Designing a minibinder against a Microbacteriaceae metallopeptidase family protein

The site on this metallopeptidase family protein from Microbacteriaceae posed a mixed chemical problem. Charged arginines, which are costly to bury without a partner, lay beside nonpolar proline, methionine, valine and isoleucine side chains, which favor shelter from water.

Target sequence: MNTRRDLFEATVRASADYLVDLWPHELASLTIDVLPMPDQPEQVEGVARWRVVPSRMRVVLFRIPIERMSRLHRDDDWHRRLMVESCVFRAVGELIGKDPWELAPDRFRHG

Starting binder, 68 residues: NGKPNSPKAQRLLRILRRELIEDVGLSPADADEVLASAIRLQPDFDPDDPDDVEDFIHTVGYFARLKQ

Backbone model:
Amino acid sequence: MNTRRDLFEATVRASADYLVDLWPHELASLTIDVLPMPDQPEQVEGVARWRVVPSRMRVVLFRIPIERMSRLHRDDDWHRRLMVESCVFRAVGELIGKDPWELAPDRFRHG
Amino acid sequence: NGKPNSPKAQRLLRILRRELIEDVGLSPADADEVLASAIRLQPDFDPDDPDDVEDFIHTVGYFARLKQ
């Protein structure tokens, strides 16, 4: 059964693969994990949506907070995928010190 | 419609509140705050959707740990 969680993880994987293709040397060791919620408090306002661990080239995404952001568009699959992709780009950009428009310029060319 | 206001959602909230007080050991005020925080994060959870219920329980657990 394809669940909302399976679609979330597939979008994460596709977004990560896209970035690795653009930055193969910088992201060769990239790992991305998904948890439902943070396992510890984060130093952000509200509930954190991700955590970066630069020493391990690792991003941990927090699915429930991210999905809350996407629900403003009435569960439109297109907007949901764009919001999840945006979170991946921002988290990986934070990990390696690039703004999202530097990291994925074709996705931000018209915005 | 009115998802955390539905009778089924209210039954779930009563069950969770009792568990927070009796099993986790929170004061009634802290238990109410935990549930309010979980509702603020997932204001549209659907008690007929098993995935939403499971996610809501994860959220309650997160806020409960912050009280300990």
């Amino acid at each position: 059964m394809n669940t909302r969680r399976d679609l979330f993880e597939a979008t994460v994987r596709a977004s990560a693969d896209y970035l690795v293709d653009l930055w193969p040397h910088e992201l060769a060791s990239l790992t991305i994990d998904v948890l439902p919620m943070p396992d510890q408090p984060e130093q952000v306002e509200g509930v954190a949506r991700w955590r970066v661990v630069p020493s391990r080239m690792r991003v941990v995404l927090f699915r429930i907070p991210i999905e809350r952001m996407s629900r403003l568009h009435r569960d439109d699959d297109w907007h949901r995928r764009l919001m999840v992709e945006s979170c991946v780009f921002r988290a990986v950009g934070e990990l390696i010190g690039k703004d999202p428009w530097e990291l994925a310029p074709d996705r931000f060319r018209h915005g | 419609n009115g998802k955390p206001n539905s009778p089924k959602a209210q039954r779930l909230l009563r069950i969770l509140r009792r568990e927070l007080i009796e099993d986790v050991g929170l004061s009634p005020a802290d238990a109410d705050e935990v549930l309010a925080s979980a509702i603020r994060l997932q204001p549209d959870f659907d008690p007929d959707d098993p995935d939403d219920v499971e996610d809501f329980i994860h959220t309650v657990g997160y806020f409960a740990r912050l009280k300990q």

Helices of the target supplied R4, R5, R63, I64, P65, E67, R68 and R71, while its loops supplied N2, P36, M37, P38, D39, P41 and V47. Each candidate altered the working design, the best binder so far, and was compared with it. All structures and binding outcomes were predicted by computation, with no affinity measurements behind them.

(1) Y62->K was predicted to diminish binding. On the binder's third helix, Y62 had rested against target M37, P38 and V47. The lysine candidate could not be placed reliably, perhaps because a flexible, charged chain was a poor cover for that nonpolar patch.

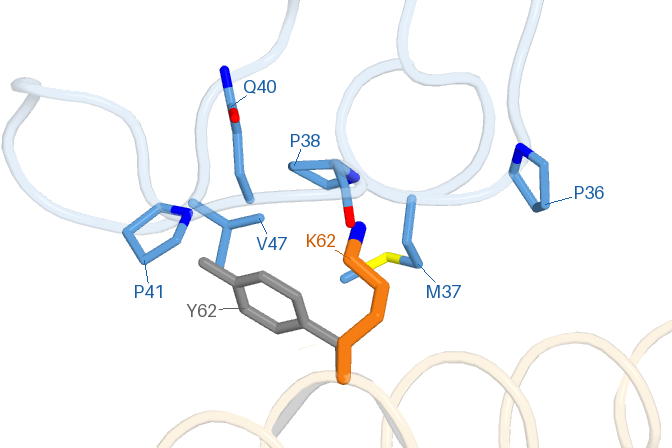
Y62->K overlaid on the earlier pose near target M37, P38 and V47, with the old side chain gray, the new one orange and target residues blue. Only one of the repeated predictions is pictured each time, with dashes for its possible hydrogen bonds; a bond that most other predictions lack is treated as absent in the text.

(2) D55->Y with Y62->W scored below the working design. D55, also in helix 3, had formed salt bridges with target R5 and R63 and touched I64, despite the like charge of nearby E67. The candidate's pose was uncertain, and the lost charge could not be separated from the bulkier ring at 62.

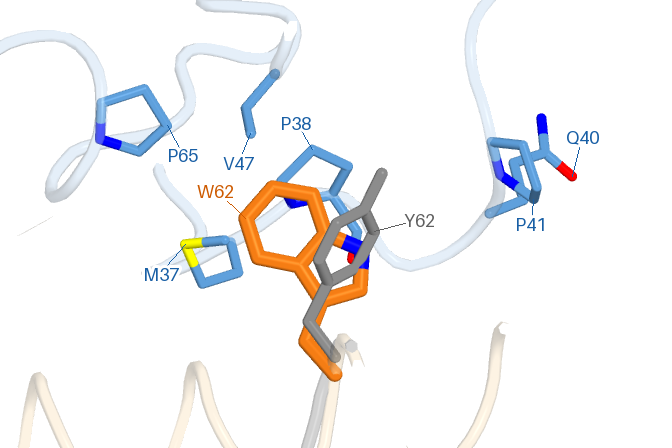
Y62->W overlaid on the earlier pose near target M37, P38 and V47.

(3) E54->N left predicted binding about the same. The helix 3 glutamate had paired with target R5, which asparagine only grazed, and binder L41 lost its backbone hydrogen bond to target R68. The salt bridge seemed dispensable in this design, so E54 simply stayed as it was.

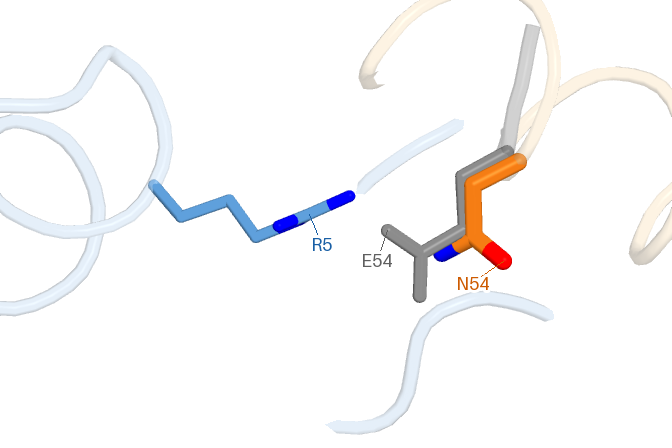
E54->N beside target R5.

(4) D49->M made no appreciable difference to the prediction and was not adopted. This loop aspartate had bridged to target R4, whereas methionine found no lasting partner. Binder Q42 gained contact with target R68, which may have offset the loss.

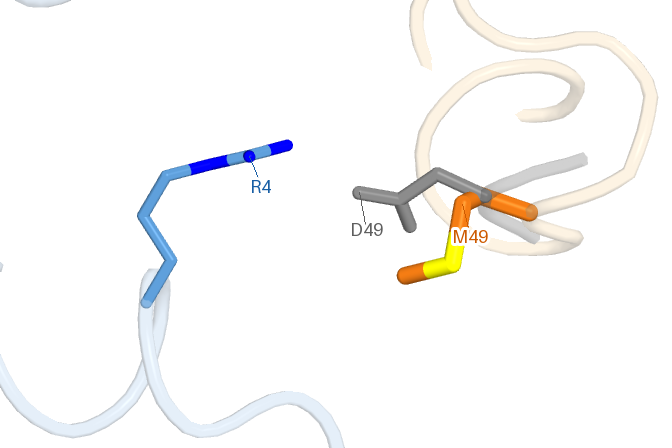
D49->M beside target R4.

(5) Q42->L with D55->Q gave a predicted loss. Q42, in the loop after helix 2, had leaned on target I64. No dependable pose emerged. Glutamine could not reproduce the ionic pairing of D55 with the target's arginines, a plausible cause, although neither change was tested alone.

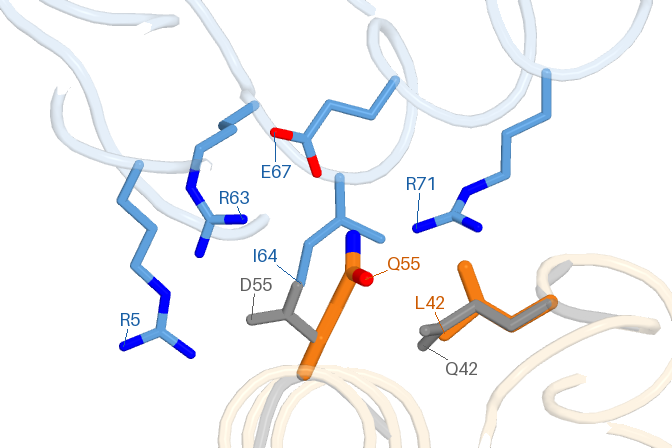
Q42->L and D55->Q overlaid on the earlier pose near target R5, R63, I64 and R71.

(6) E54->R with H58->Y scored level with the working design and was set aside. Arginine put a like charge beside target R5, while tyrosine kept the histidine's contact from helix 3 to target P36. Binder D51 lost a backbone hydrogen bond to R5, but binder D44 gained a salt bridge with target R68, so opposing effects may have cancelled.

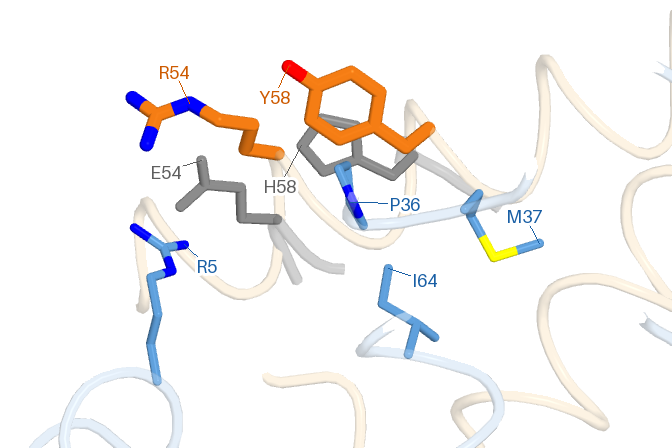
E54->R and H58->Y near target R5 and P36.

(7) With D55->V and T59->V, predicted binding was weaker. T59, in helix 3, had only brushed target M37 and I64, so the salt bridges of D55 seemed the greater sacrifice. The new pose was too uncertain to confirm this.

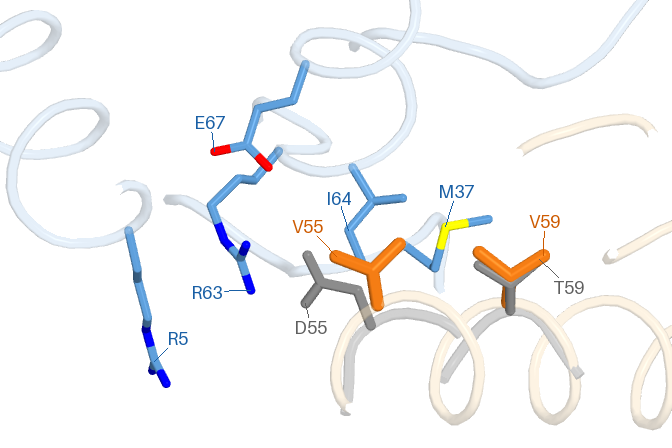
D55->V and T59->V near target R5, M37, R63 and I64.

(8) E54->Y with D55->I was predicted to bind far worse. Two neighboring carboxylates that had engaged target R5, one also reaching R63, were gone, and the model found no convincing placement. Stripping so much negative charge from opposite these arginines was a likely cause.

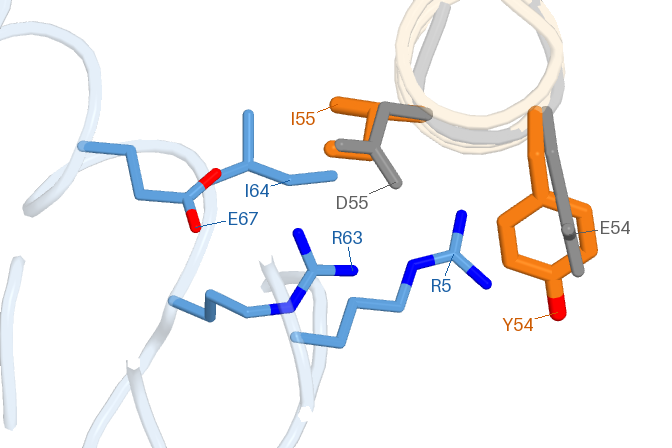
E54->Y and D55->I overlaid on the earlier pose near target R5 and R63.

(9) T59->F with Y62->F scored below the working design. The pair added a large ring where threonine had skimmed target M37 and I64, and removed the hydroxyl from the ring lying on M37, P38 and V47. Without a trustworthy pose, either crowding or lost polarity remained possible.

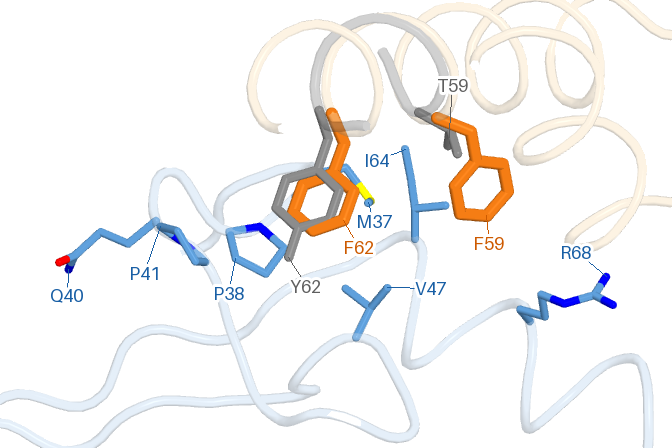
T59->F and Y62->F near target M37, P38, V47 and I64.

(10) L41->F was predicted to boost binding greatly, and this candidate became the working design. In helix 2, leucine had touched target M37 and R68. Phenylalanine kept both contacts and the backbone hydrogen bond to R68, and also reached target V47, I64 and P65, although binder F63 lost touch with V47. The broad aromatic ring probably fitted this largely nonpolar surface better.

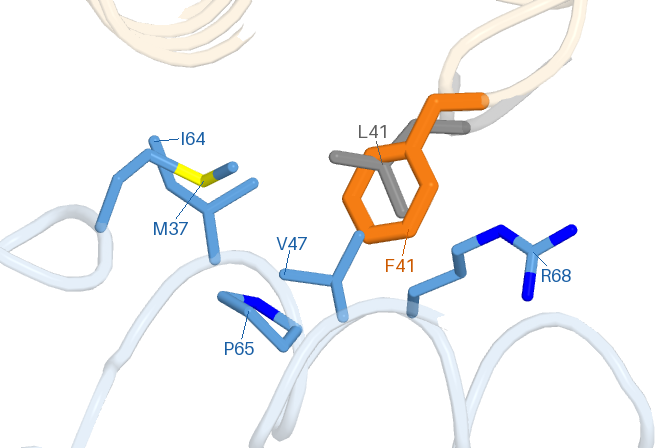
L41->F among target M37, V47, I64, P65 and R68.

(11) E54->D brought a large predicted loss relative to the new working design. Glutamate had lain against target R5 and formed a salt bridge, whereas the shorter aspartate held no stable contact. Reach may have mattered more with F41 present, but since asparagine and arginine had been tolerated earlier, the missing bridge was an incomplete explanation.

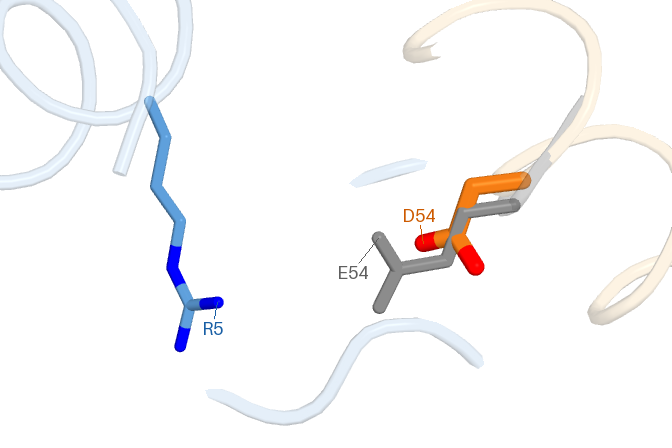
E54->D beside target R5.

(12) H58->Y, this time alone, was predicted to bind worse. Tyrosine preserved the contact with target P36 and added one with I64. The contacts therefore did not account for the outcome, and touching more of the target was no guarantee of improvement.

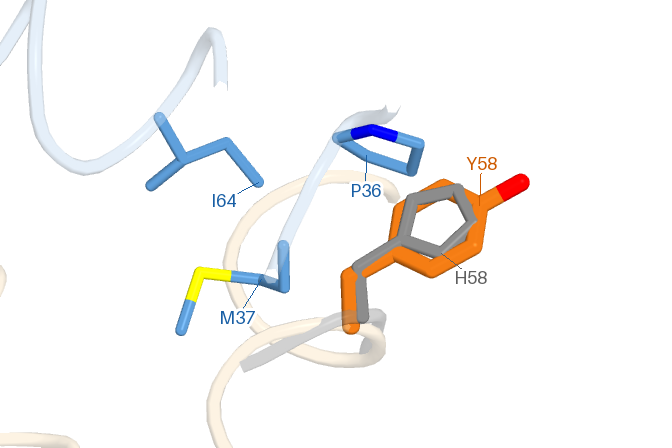
H58->Y near target P36 and I64.

(13) Y62->V scored far below the working design. Valine retained target M37 and touched target P41 but gave up P38 and V47, and binder R65 lost its hydrogen bond to the P38 backbone. New salt bridges from binder D44 and D52 to target R71 did not compensate. As with lysine, the tyrosine's coverage of this loop patch appeared hard to replace.

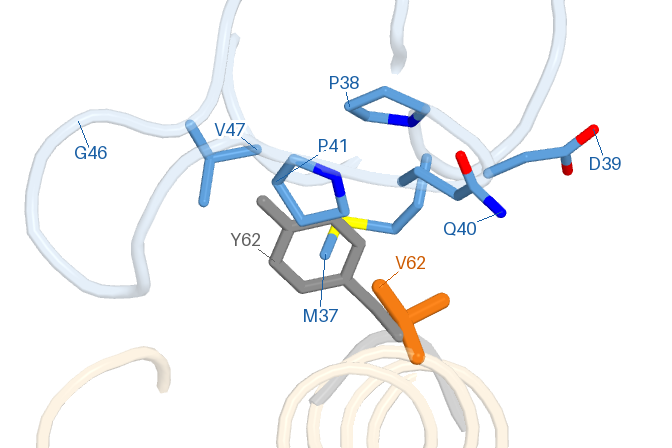
Y62->V near target M37, P38, P41 and V47.

(14) F41->K was predicted to diminish binding sharply, and no reliable pose was obtained. Lysine removed the ring nestled among target M37, V47, I64, P65 and R68. A positive charge was presumably ill suited to nonpolar surroundings bordered by an arginine.

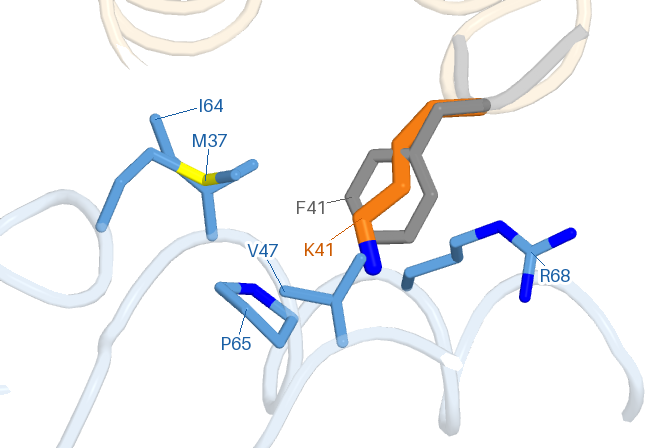
F41->K overlaid on the earlier pose among target M37, V47, I64, P65 and R68.

(15) After F41->Y, predicted binding was essentially unchanged, and F41 was retained. Tyrosine kept target V47 and R68, including the backbone hydrogen bond, but lost M37, I64 and P65, while binder H58 picked up I64. An aromatic ring here seemed to matter more than its exact set of neighbors.

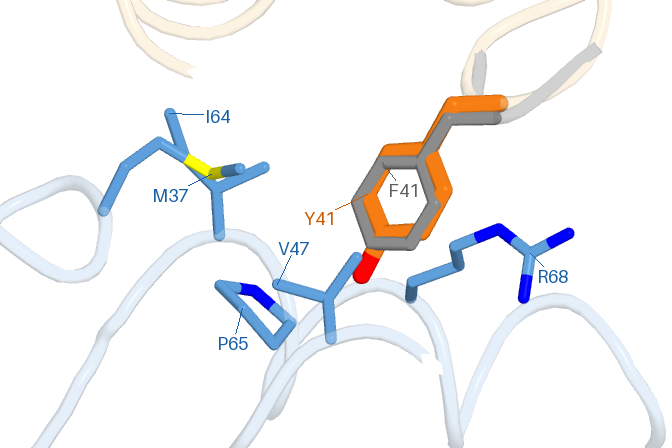
F41->Y among target M37, V47, I64, P65 and R68.

(16) For D49->Y, predicted binding was much weaker. D49 now only skimmed target R4, tyrosine made no persistent contact, and binder D51 lost its backbone hydrogen bond to target R5. Because methionine had been tolerated earlier, the ring may have disturbed the binder's loop, though the contacts left the size of the loss unexplained.

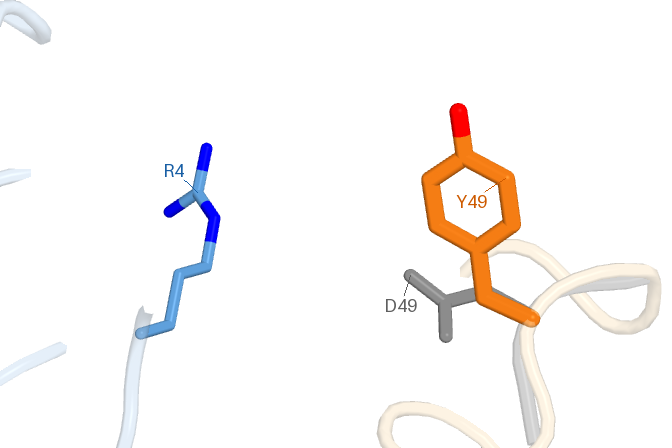
D49->Y beside target R4.

(17) E54->W was predicted to bind far worse. Tryptophan lay against target R5 and P36 but could form no salt bridge. Binder D55 also lost its bridge to R5, and D51 exchanged its backbone hydrogen bond with R5 for one to target R4. Although binder D52 gained a bridge to target R71, the bulky ring appeared to have unsettled the polar network around R5.

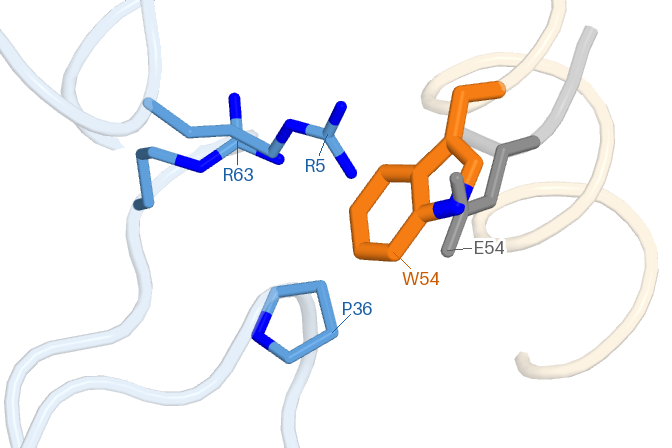
E54->W near target R5, P36 and R63.

(18) Q42->L with T59->V produced a predicted gain and was carried forward. Both polar residues had made only glancing contacts. Leucine now sat against target I64, and valine against M37 and I64. Binder D51 also gained packing and a hydrogen bond with target N2, and D52 a salt bridge with target R71. Better nonpolar complementarity was a plausible cause, though neither change could be credited alone. Each had earlier accompanied a replacement of D55, which suggested that losing the aspartate drove those losses, albeit before F41 was present.

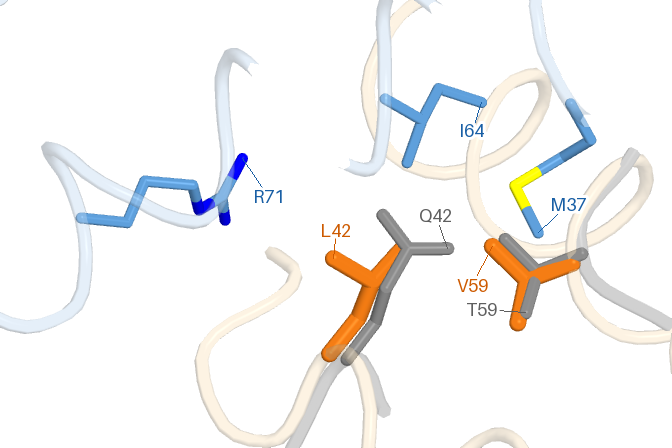
Q42->L and T59->V near target M37, I64 and R71.

The best design overall combined L41->F, Q42->L and T59->V. It was predicted to bind far better than the starting binder, and its interface was modelled with confidence.

Final binder: NGKPNSPKAQRLLRILRRELIEDVGLSPADADEVLASAIRFLPDFDPDDPDDVEDFIHVVGYFARLKQ

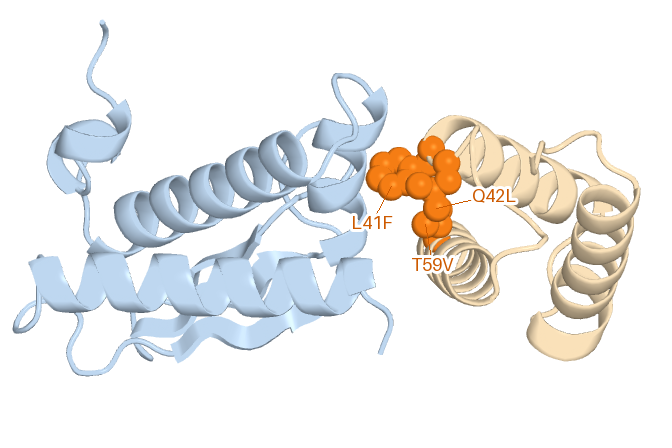
The whole final complex, with the target pale blue, the binder pale orange and the side chains that differ from the start as orange spheres.

The predictions favored a nonpolar center flanked by acidic residues. Binder position 41 called for an aromatic ring, phenylalanine or tyrosine, against target V47 and R68. Leucine at 42 and valine at 59 together suited target I64 and M37. Tyrosine was preferred at 62, over target M37, P38 and V47, and histidine at 58, beside target P36. Binder D51, D52, E54 and D55 met the target's R4, R5, R63 and R71, and every candidate lacking D55 scored lower, although each carried a second change. The predictions argued against lysine at 41 or 62, valine at 62 and, once F41 was present, tyrosine at 49 or 58 and aspartate or tryptophan in place of E54.